# Fitting an antibody to the surface of FeoA

How do you hold a surface that is charged in some places, greasy in others, and little more than bare backbone in between? Covering a polar group strips away its water, so an antibody has to offer something in return while also fitting the nonpolar parts. That is the problem posed by our target, the iron transporter FeoA from Endozoicomonas.

Here is the target: MTVTLGDLQTGEKAQVSAFKKAGSAYRRKLLAMGLTPGTCFTVCRVAPLGDPIQLQVRGFQLSLRRHEAAAVEVTRL

And here is the starting antibody Fv: VH: QVQLQESGPGLVKPSETLSLTCTVSGFISDDALWHWVRQAPGKGLEWLGVIYGPGNTVYNTPFTSRLTISVDTSKNQFSLKLSSVTAADTAVYYCAREYWDALDHWGQGTLVTVSS VL: EIVLTQSPDFQSVTPKEKVTITCRASQSVEINLHWYQQKPDQSPKLLIKHISQSMSGIPSRFSGSGSGTDFTLTINSLEAEDAATYYCQQAEMFPLTFGQGTKLEIK

Predicted structure:
Amino acid sequence: MTVTLGDLQTGEKAQVSAFKKAGSAYRRKLLAMGLTPGTCFTVCRVAPLGDPIQLQVRGFQLSLRRHEAAAVEVTRL
Amino acid sequence: QVQLQESGPGLVKPSETLSLTCTVSGFISDDALWHWVRQAPGKGLEWLGVIYGPGNTVYNTPFTSRLTISVDTSKNQFSLKLSSVTAADTAVYYCAREYWDALDHWGQGTLVTVSS
Amino acid sequence: EIVLTQSPDFQSVTPKEKVTITCRASQSVEINLHWYQQKPDQSPKLLIKHISQSMSGIPSRFSGSGSGTDFTLTINSLEAEDAATYYCQQAEMFPLTFGQGTKLEIK
Repeated sequence: MTVTLGDLQTGEKAQVSAFKKAGSAYRRKLLAMGLTPGTCFTVCRVAPLGDPIQLQVRGFQLSLRRHEAAAVEVTRL
Repeated sequence: QVQLQESGPGLVKPSETLSLTCTVSGFISDDALWHWVRQAPGKGLEWLGVIYGPGNTVYNTPFTSRLTISVDTSKNQFSLKLSSVTAADTAVYYCAREYWDALDHWGQGTLVTVSS
Repeated sequence: EIVLTQSPDFQSVTPKEKVTITCRASQSVEINLHWYQQKPDQSPKLLIKHISQSMSGIPSRFSGSGSGTDFTLTINSLEAEDAATYYCQQAEMFPLTFGQGTKLEIK
């Protein structure tokens, strides 16, 4: 049921819905990168090994590690 | 409930720096974004910029050389400084909270007049 | 920068009638389109976020619709207190941008 940012493929668009409690160590970093609740983004690139994951958020690009992306619950758009 | 209140001088001389503070009655949460928006008399809304996270800022393009937004979480305040002002900077200035992508709380606004 | 163009700029409306305000984006804003109401001498108030999600306390006569680049705010039975200026705003990308506003007056 729960989809994470780590489950997304290149070209998908999604909205941040929550952060997993198991990933709470990454919450402040994710918020500092601008991935706040309700924020919409596009997956621009997923590296061949699934790490890093590049996103477009509000007109700028971010890179996430696989374990950080797995902590972000999303709703596909 | 979150309430926002702008404060600062209502009159600023040309070429000087406009300085405003927004006081947040709750707390400045780290999962929201904190904006400044202005409205010249009889005109529409103009987005100035935002501060979020540990102090990351994004400024609207015309203001990148003149605008500074800062936050003091210990005082529950975030601030705006706009340097080298002219009459074109006369406006009502609003602070606003963004949560879930929309500006869901606004201050009451403060008029700043730039005049000799 | 994403430009939002509202129509009409101004409308004088008889109470009880249906009002439709449109907002067109210069490029897709996906679901990141929001509507604000600003009454004279007041700060803006968020009415509807994400195209159609009404905020708590907003009368049911207000509704939003649209997708991608074309959006509509509808007031189904206008009341006198609805005289205000209405703005659309996008949050898909920085800089945030607003439409130029639509002023509604009561006949």

Every structure and binding outcome here is computed, and nothing has been measured. Antibody residues are labelled heavy or light and numbered sequentially along each chain. Each round alters the best design so far and is compared with it.

## Round 1: heavy Tyr52Ala

We begin in CDR-H2, where heavy Tyr52 lies against target Gly34. With Tyr52Ala, the predicted hold on the target loosens sharply, and the antibody no longer settles into a reliable pose. Glycine leaves backbone exposed for a flat ring to cover, and alanine is probably too small for the job. We keep the tyrosine.

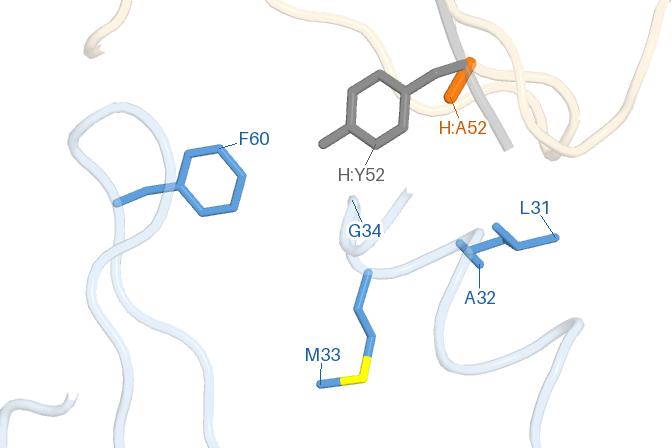
Heavy Tyr52Ala is laid onto the earlier pose, with the old side chain gray, the new one orange, and target residues, including Met33, Gly34 and Phe60, blue. Dashes in these pictures mark polar contacts in a single prediction; the text counts only contacts that most of the models share.

## Round 2: heavy Asp31Asn/Glu98Arg

Heavy Asp31, in CDR-H1, touches target Leu31 and Pro37, while heavy Glu98, in CDR-H3, forms a salt bridge with target Arg58. Swapping in Asp31Asn/Glu98Arg is predicted to leave a far weaker binder. No dependable pose emerges, and we keep neither swap. Repulsion between arginines is a plausible cause, though we cannot separate it from the loss of the aspartate's charge.

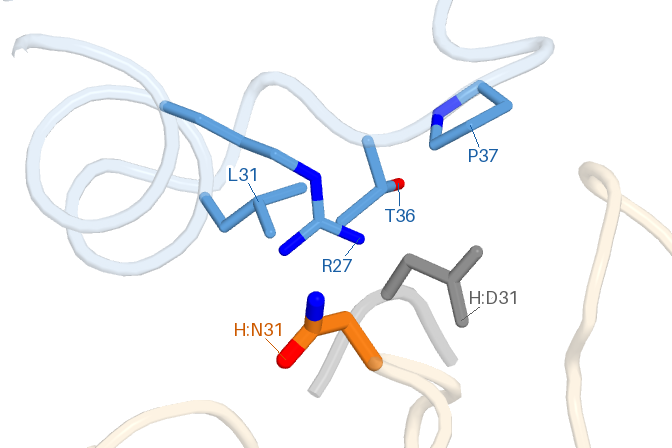
Heavy Asp31Asn is laid onto the earlier pose beside target Arg27, Leu31, Thr36 and Pro37.

## Round 3: heavy Asp30Trp

Heavy Asp30 faces a target helix, pairing with its Arg27 and Arg28 and touching its Leu31. Given Asp30Trp, predicted binding drops steeply, and the antibody's placement becomes uncertain. Tryptophan is bulky and has no charge to offer the arginines, which may explain the loss. The aspartate stays.

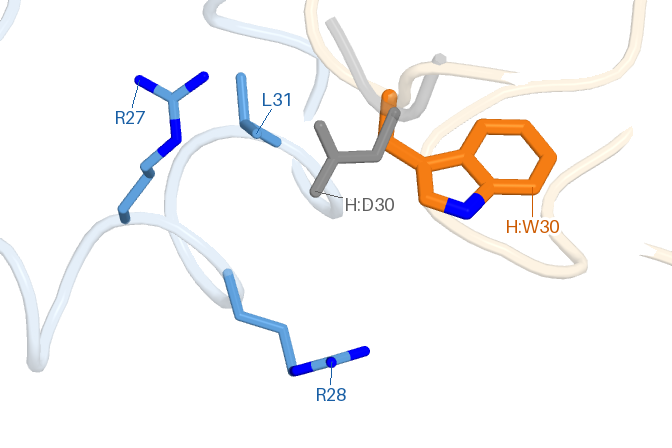
Heavy Asp30Trp appears with target Arg27, Arg28 and Leu31.

## Round 4: heavy Glu98Asp

Now consider heavy Glu98 alone, the partner of target Arg58. Glu98Asp keeps the charge and removes one methylene group. The modelled hold loosens greatly, leaving no trustworthy pose, so we retain glutamate. Charge alone seems insufficient: the carboxylate probably needs the longer side chain to reach the arginine.

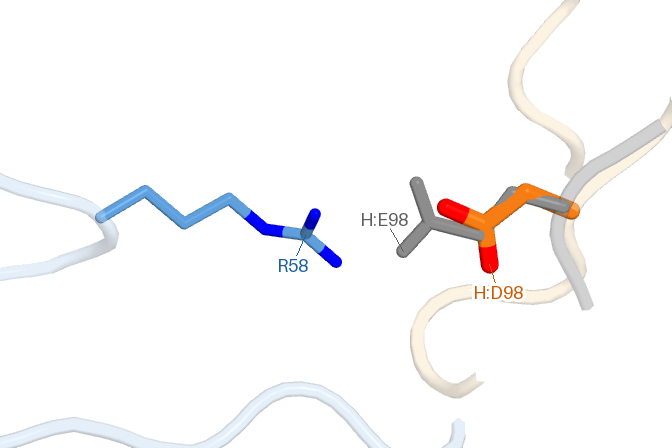
Heavy Glu98Asp is laid onto the earlier pose next to target Arg58.

## Round 5: light Asn32Asp

Over in CDR-L1, light Asn32 rests against Cys40 on a target strand. Swapping in Asn32Asp is expected to give a much weaker binder, and the complex cannot be placed with confidence. The shape hardly changes, so the likely cost is burying a negative charge without a partner. We set the swap aside.

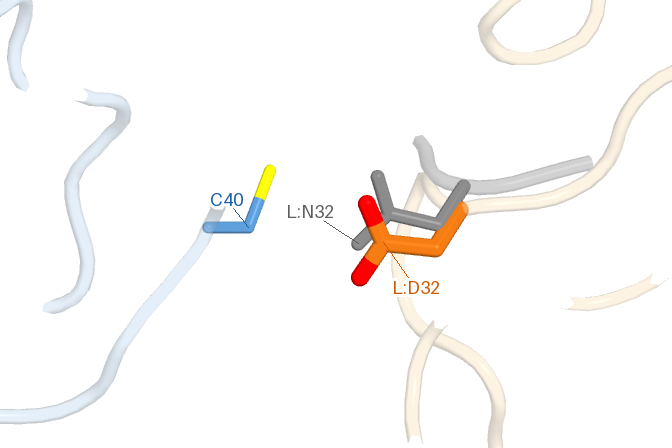
Light Asn32Asp appears beside target Cys40.

## Round 6: light Ile31His

Next door, light Ile31 nestles against target Cys40 and Leu77. Given Ile31His, computed binding falls a long way, with no clear pose to inspect. Those nonpolar neighbours presumably suit a branched hydrocarbon better than a polar ring. Isoleucine stays.

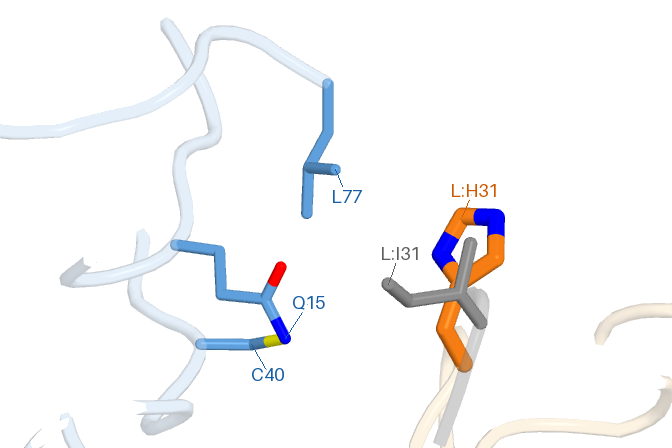
Light Ile31His is shown with target Gln15, Cys40 and Leu77.

## Round 7: heavy Trp100Gln

In CDR-H3, heavy Trp100 spreads across target Ser17, Pro37 and Gly38. With Trp100Gln, the predicted hold slackens severely, and the pose is unresolved. A flexible amide probably cannot replace a broad, rigid ring lying over proline and glycine. We keep tryptophan.

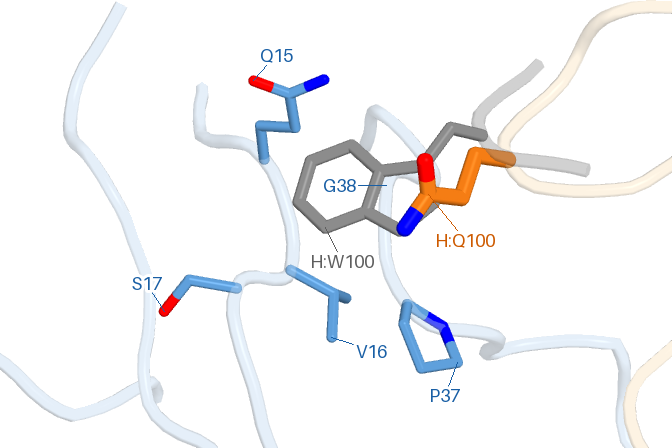
Heavy Trp100Gln appears among target Gln15, Val16, Ser17, Pro37 and Gly38.

## Round 8: heavy Asn56Leu/Glu98Gln

Heavy Asn56, in CDR-H2, hydrogen-bonds to the backbone of target Ala32, and heavy Glu98 pairs with target Arg58. Swapping in Asn56Leu/Glu98Gln leaves a far weaker predicted binder, without a convincing pose. Leucine's side chain cannot make that hydrogen bond, and glutamine cannot make a salt bridge. Either loss could matter, and the starting design remains the best so far.

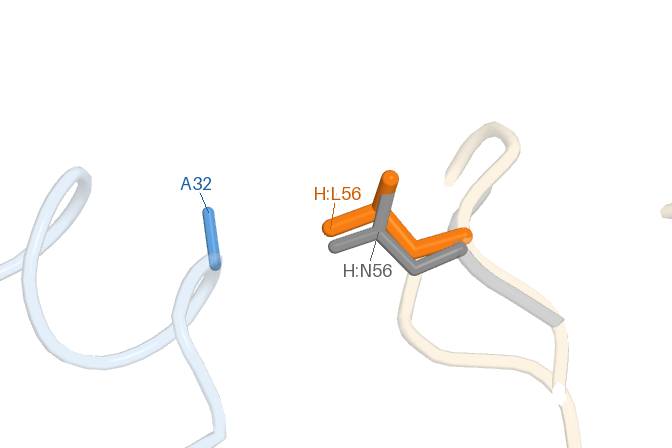
Heavy Asn56Leu is laid onto the earlier pose near target Ala32.

## Round 9: heavy Asp31Glu/light Asn32Gln

Heavy Asp31 touches target Leu31 and Pro37, and light Asn32 touches target Cys40. Given heavy Asp31Glu/light Asn32Gln, which lengthens each by a methylene, predicted binding rises.

Both residues keep their old contacts. Heavy Glu31 adds a salt bridge to target Arg27, and light Gln32 adds a hydrogen bond to the backbone of target Gly38, although heavy Asp30 slips off target Leu31. Extra reach probably helps, but we cannot say which swap matters more. We carry both forward.

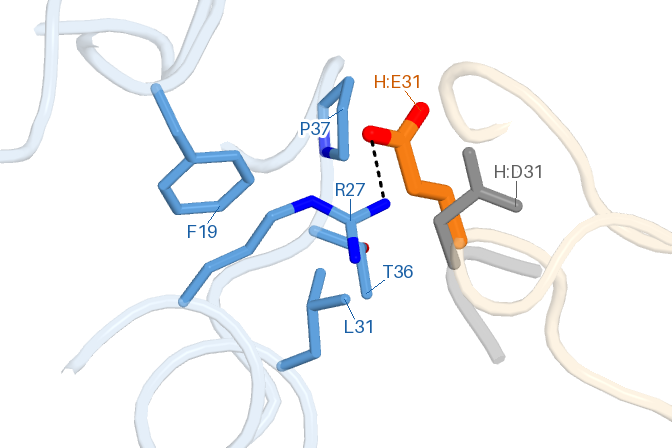
Heavy Asp31Glu is shown with target Phe19, Arg27, Leu31, Thr36 and Pro37.

## Round 10: light Phe94Ile

In CDR-L3, light Phe94 leans on target Arg58 and Phe60, and its backbone hydrogen-bonds to that arginine's backbone. With Phe94Ile, the computed hold loosens drastically, and no pose is reliable. A flat aromatic face likely fits these neighbours in a way that a branched chain cannot. Phenylalanine stays.

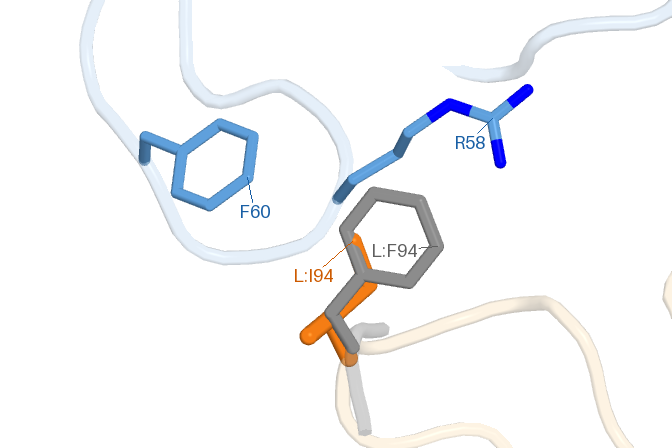
Light Phe94Ile appears with target Arg58 and Phe60.

## Round 11: light Glu30Leu

Light Glu30, in CDR-L1, lies along target Lys13 and forms a salt bridge with it. Swapping in Glu30Leu is predicted to make a far stronger binder.

Leucine still touches the lysine and now reaches target Leu77 too. Remember that most of a lysine side chain is hydrocarbon, and that a salt bridge competing with water can be worth little. Extending the nonpolar patch beside light Ile31 seems to more than repay the lost charge pair. This becomes the best design so far.

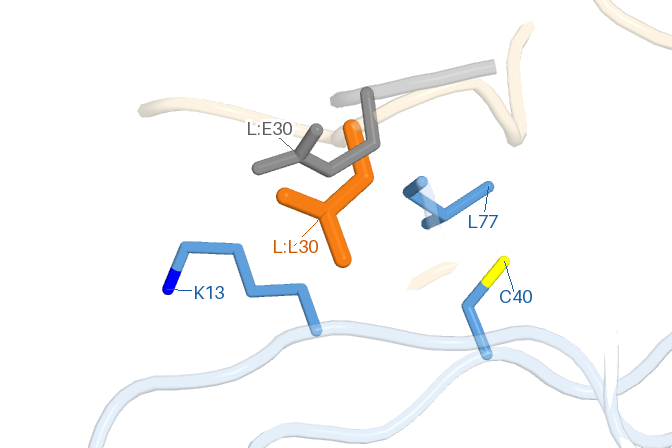
Light Glu30Leu is shown with target Lys13, Cys40 and Leu77.

## Round 12: heavy Leu33Phe

Heavy Leu33, in CDR-H1, meets Thr36 in a target loop. Given Leu33Phe, modelled binding drops sharply. Phenylalanine still meets the threonine, but light Leu30 loses touch with target Leu77. Perhaps the larger ring shifts the antibody enough to disturb the fit elsewhere. We keep leucine.

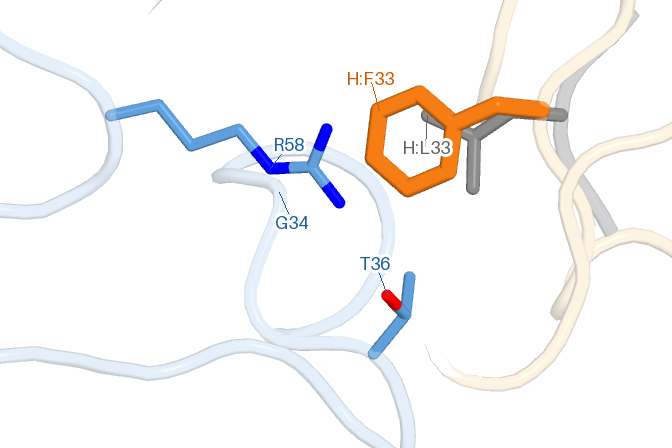
Heavy Leu33Phe appears near target Gly34, Thr36 and Arg58.

## Round 13: heavy Asn56Leu/Val58Met

Heavy Asn56 bonds to the backbone of target Ala32, and its CDR-H2 neighbour, heavy Val58, currently touches target Phe60. With Asn56Leu/Val58Met, the predicted hold is about unchanged.

The leucine only grazes target Ala32, Met33 and Gly34, and the methionine finds no lasting contact. Meanwhile heavy Trp100 picks up target Gln15, and light Ala91 gains a backbone hydrogen bond to target Arg58. Gains may offset losses, and we adopt neither swap. This tolerance hints that heavy Glu98Gln was the larger problem in round 8, though the surrounding design differs.

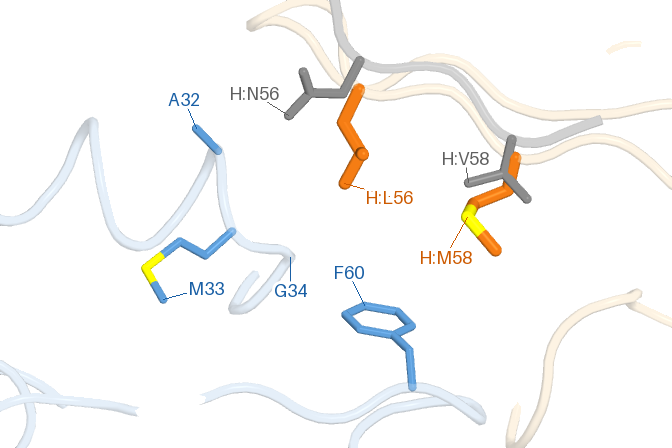
Heavy Asn56Leu/Val58Met is shown with target Ala32, Met33, Gly34 and Phe60.

## Round 14: heavy Val58Tyr/light Leu30Asn

Heavy Val58 touches target Phe60, while light Leu30 sits against target Lys13 and Leu77. Swapping in heavy Val58Tyr/light Leu30Asn is expected to leave a weaker binder.

The tyrosine has no stable partner, the asparagine merely brushes the lysine, and light Gln32 loses its bond to target Gly38. A cost from shrinking the nonpolar patch would agree with round 11, but the tyrosine may contribute. Neither swap is kept.

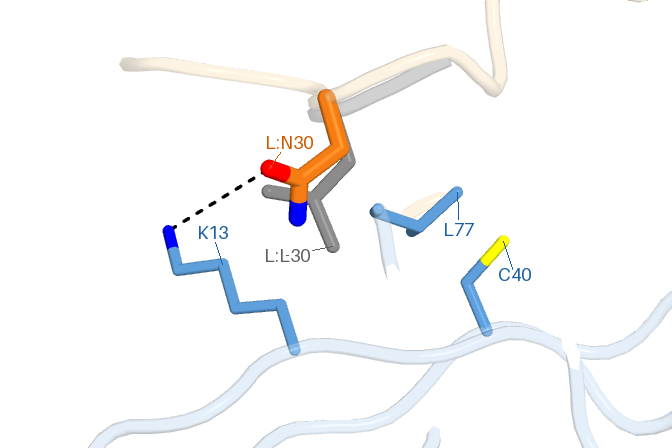
Light Leu30Asn appears with target Lys13, Cys40 and Leu77.

## Round 15: light Phe94Ser

We return to light Phe94, with its ring against target Arg58 and Phe60 and its backbone bonded to the arginine. Given Phe94Ser, predicted binding falls steeply.

The backbone bond survives, but the ring's contacts vanish. Light Met93 also comes away from target Arg58, while heavy Tyr52 gains contact with target Ala32. Together with the isoleucine result, this suggests that the aromatic ring itself matters, and we keep it.

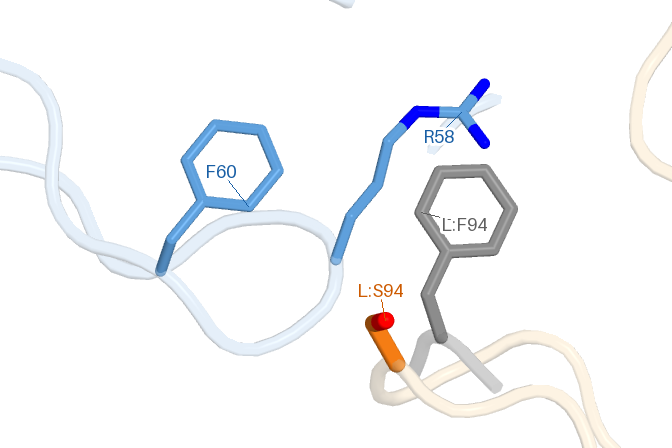
Light Phe94Ser is shown beside target Arg58 and Phe60.

## Round 16: heavy Asp101Thr

Heavy Asp101, in CDR-H3, pairs with target Arg58 in the starting design, but in the best design so far it simply rests against target Gly38. With Asp101Thr, the modelled hold tightens.

Threonine keeps the glycine contact, heavy Trp100 reaches target Gln15, and light Ala91 makes a backbone hydrogen bond to target Arg58. Those same additions bring no net gain in round 13, so they may not be the whole explanation. Removing a charge that has lost its partner plausibly makes the loop easier to bury. We keep the swap.

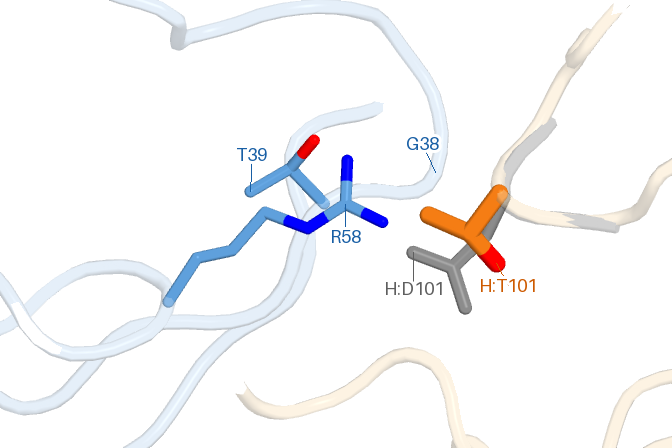
Heavy Asp101Thr appears with target Gly38, Thr39 and Arg58.

## What FeoA asks of a binder

The best design overall combines heavy Asp31Glu/Asp101Thr with light Glu30Leu/Asn32Gln. It is predicted to bind far better than the start, with a confidently modelled interface.

Here is its sequence: VH: QVQLQESGPGLVKPSETLSLTCTVSGFISDEALWHWVRQAPGKGLEWLGVIYGPGNTVYNTPFTSRLTISVDTSKNQFSLKLSSVTAADTAVYYCAREYWTALDHWGQGTLVTVSS VL: EIVLTQSPDFQSVTPKEKVTITCRASQSVLIQLHWYQQKPDQSPKLLIKHISQSMSGIPSRFSGSGSGTDFTLTINSLEAEDAATYYCQQAEMFPLTFGQGTKLEIK

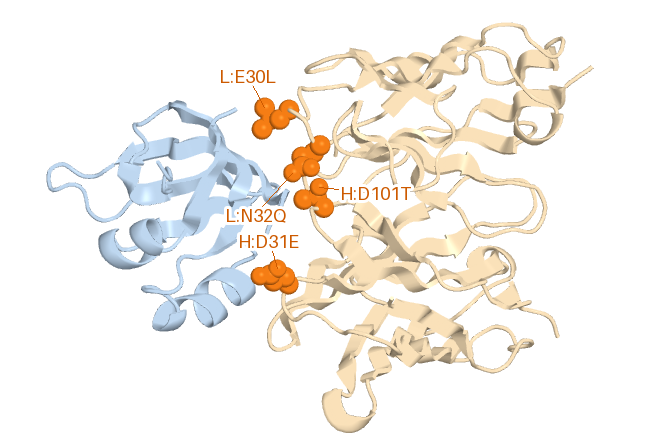
The whole final complex shows the target in pale blue and the antibody in pale orange, with side chains that differ from the start as orange spheres.

So what should we take away? The predictions favor acids that can reach the target's arginines: heavy Asp30 and Glu31 for target Arg27, and a full-length glutamate at heavy 98 for target Arg58. Around target Gly38 they favor neutral polar residues, with threonine at heavy 101 and glutamine at light 32, although that glutamine and heavy Glu31 are supported only as a pair.

Across target Lys13, Cys40 and Leu77, they favor aliphatic side chains at light 30 and 31, even at the price of a salt bridge. They also favor keeping the aromatic rings: heavy Trp100 over target Pro37 and Gly38, light Phe94 against target Arg58 and Phe60, and heavy Tyr52, whose importance the final contacts do not explain. Heavy 56 and 58 appear more forgiving, at least of leucine and methionine together.

For the best predicted binding, avoid trimming those rings, shortening heavy Glu98, or putting a bulky ring at heavy 30 or 33. And wherever you place a charge against this surface, check that it has a partner within reach.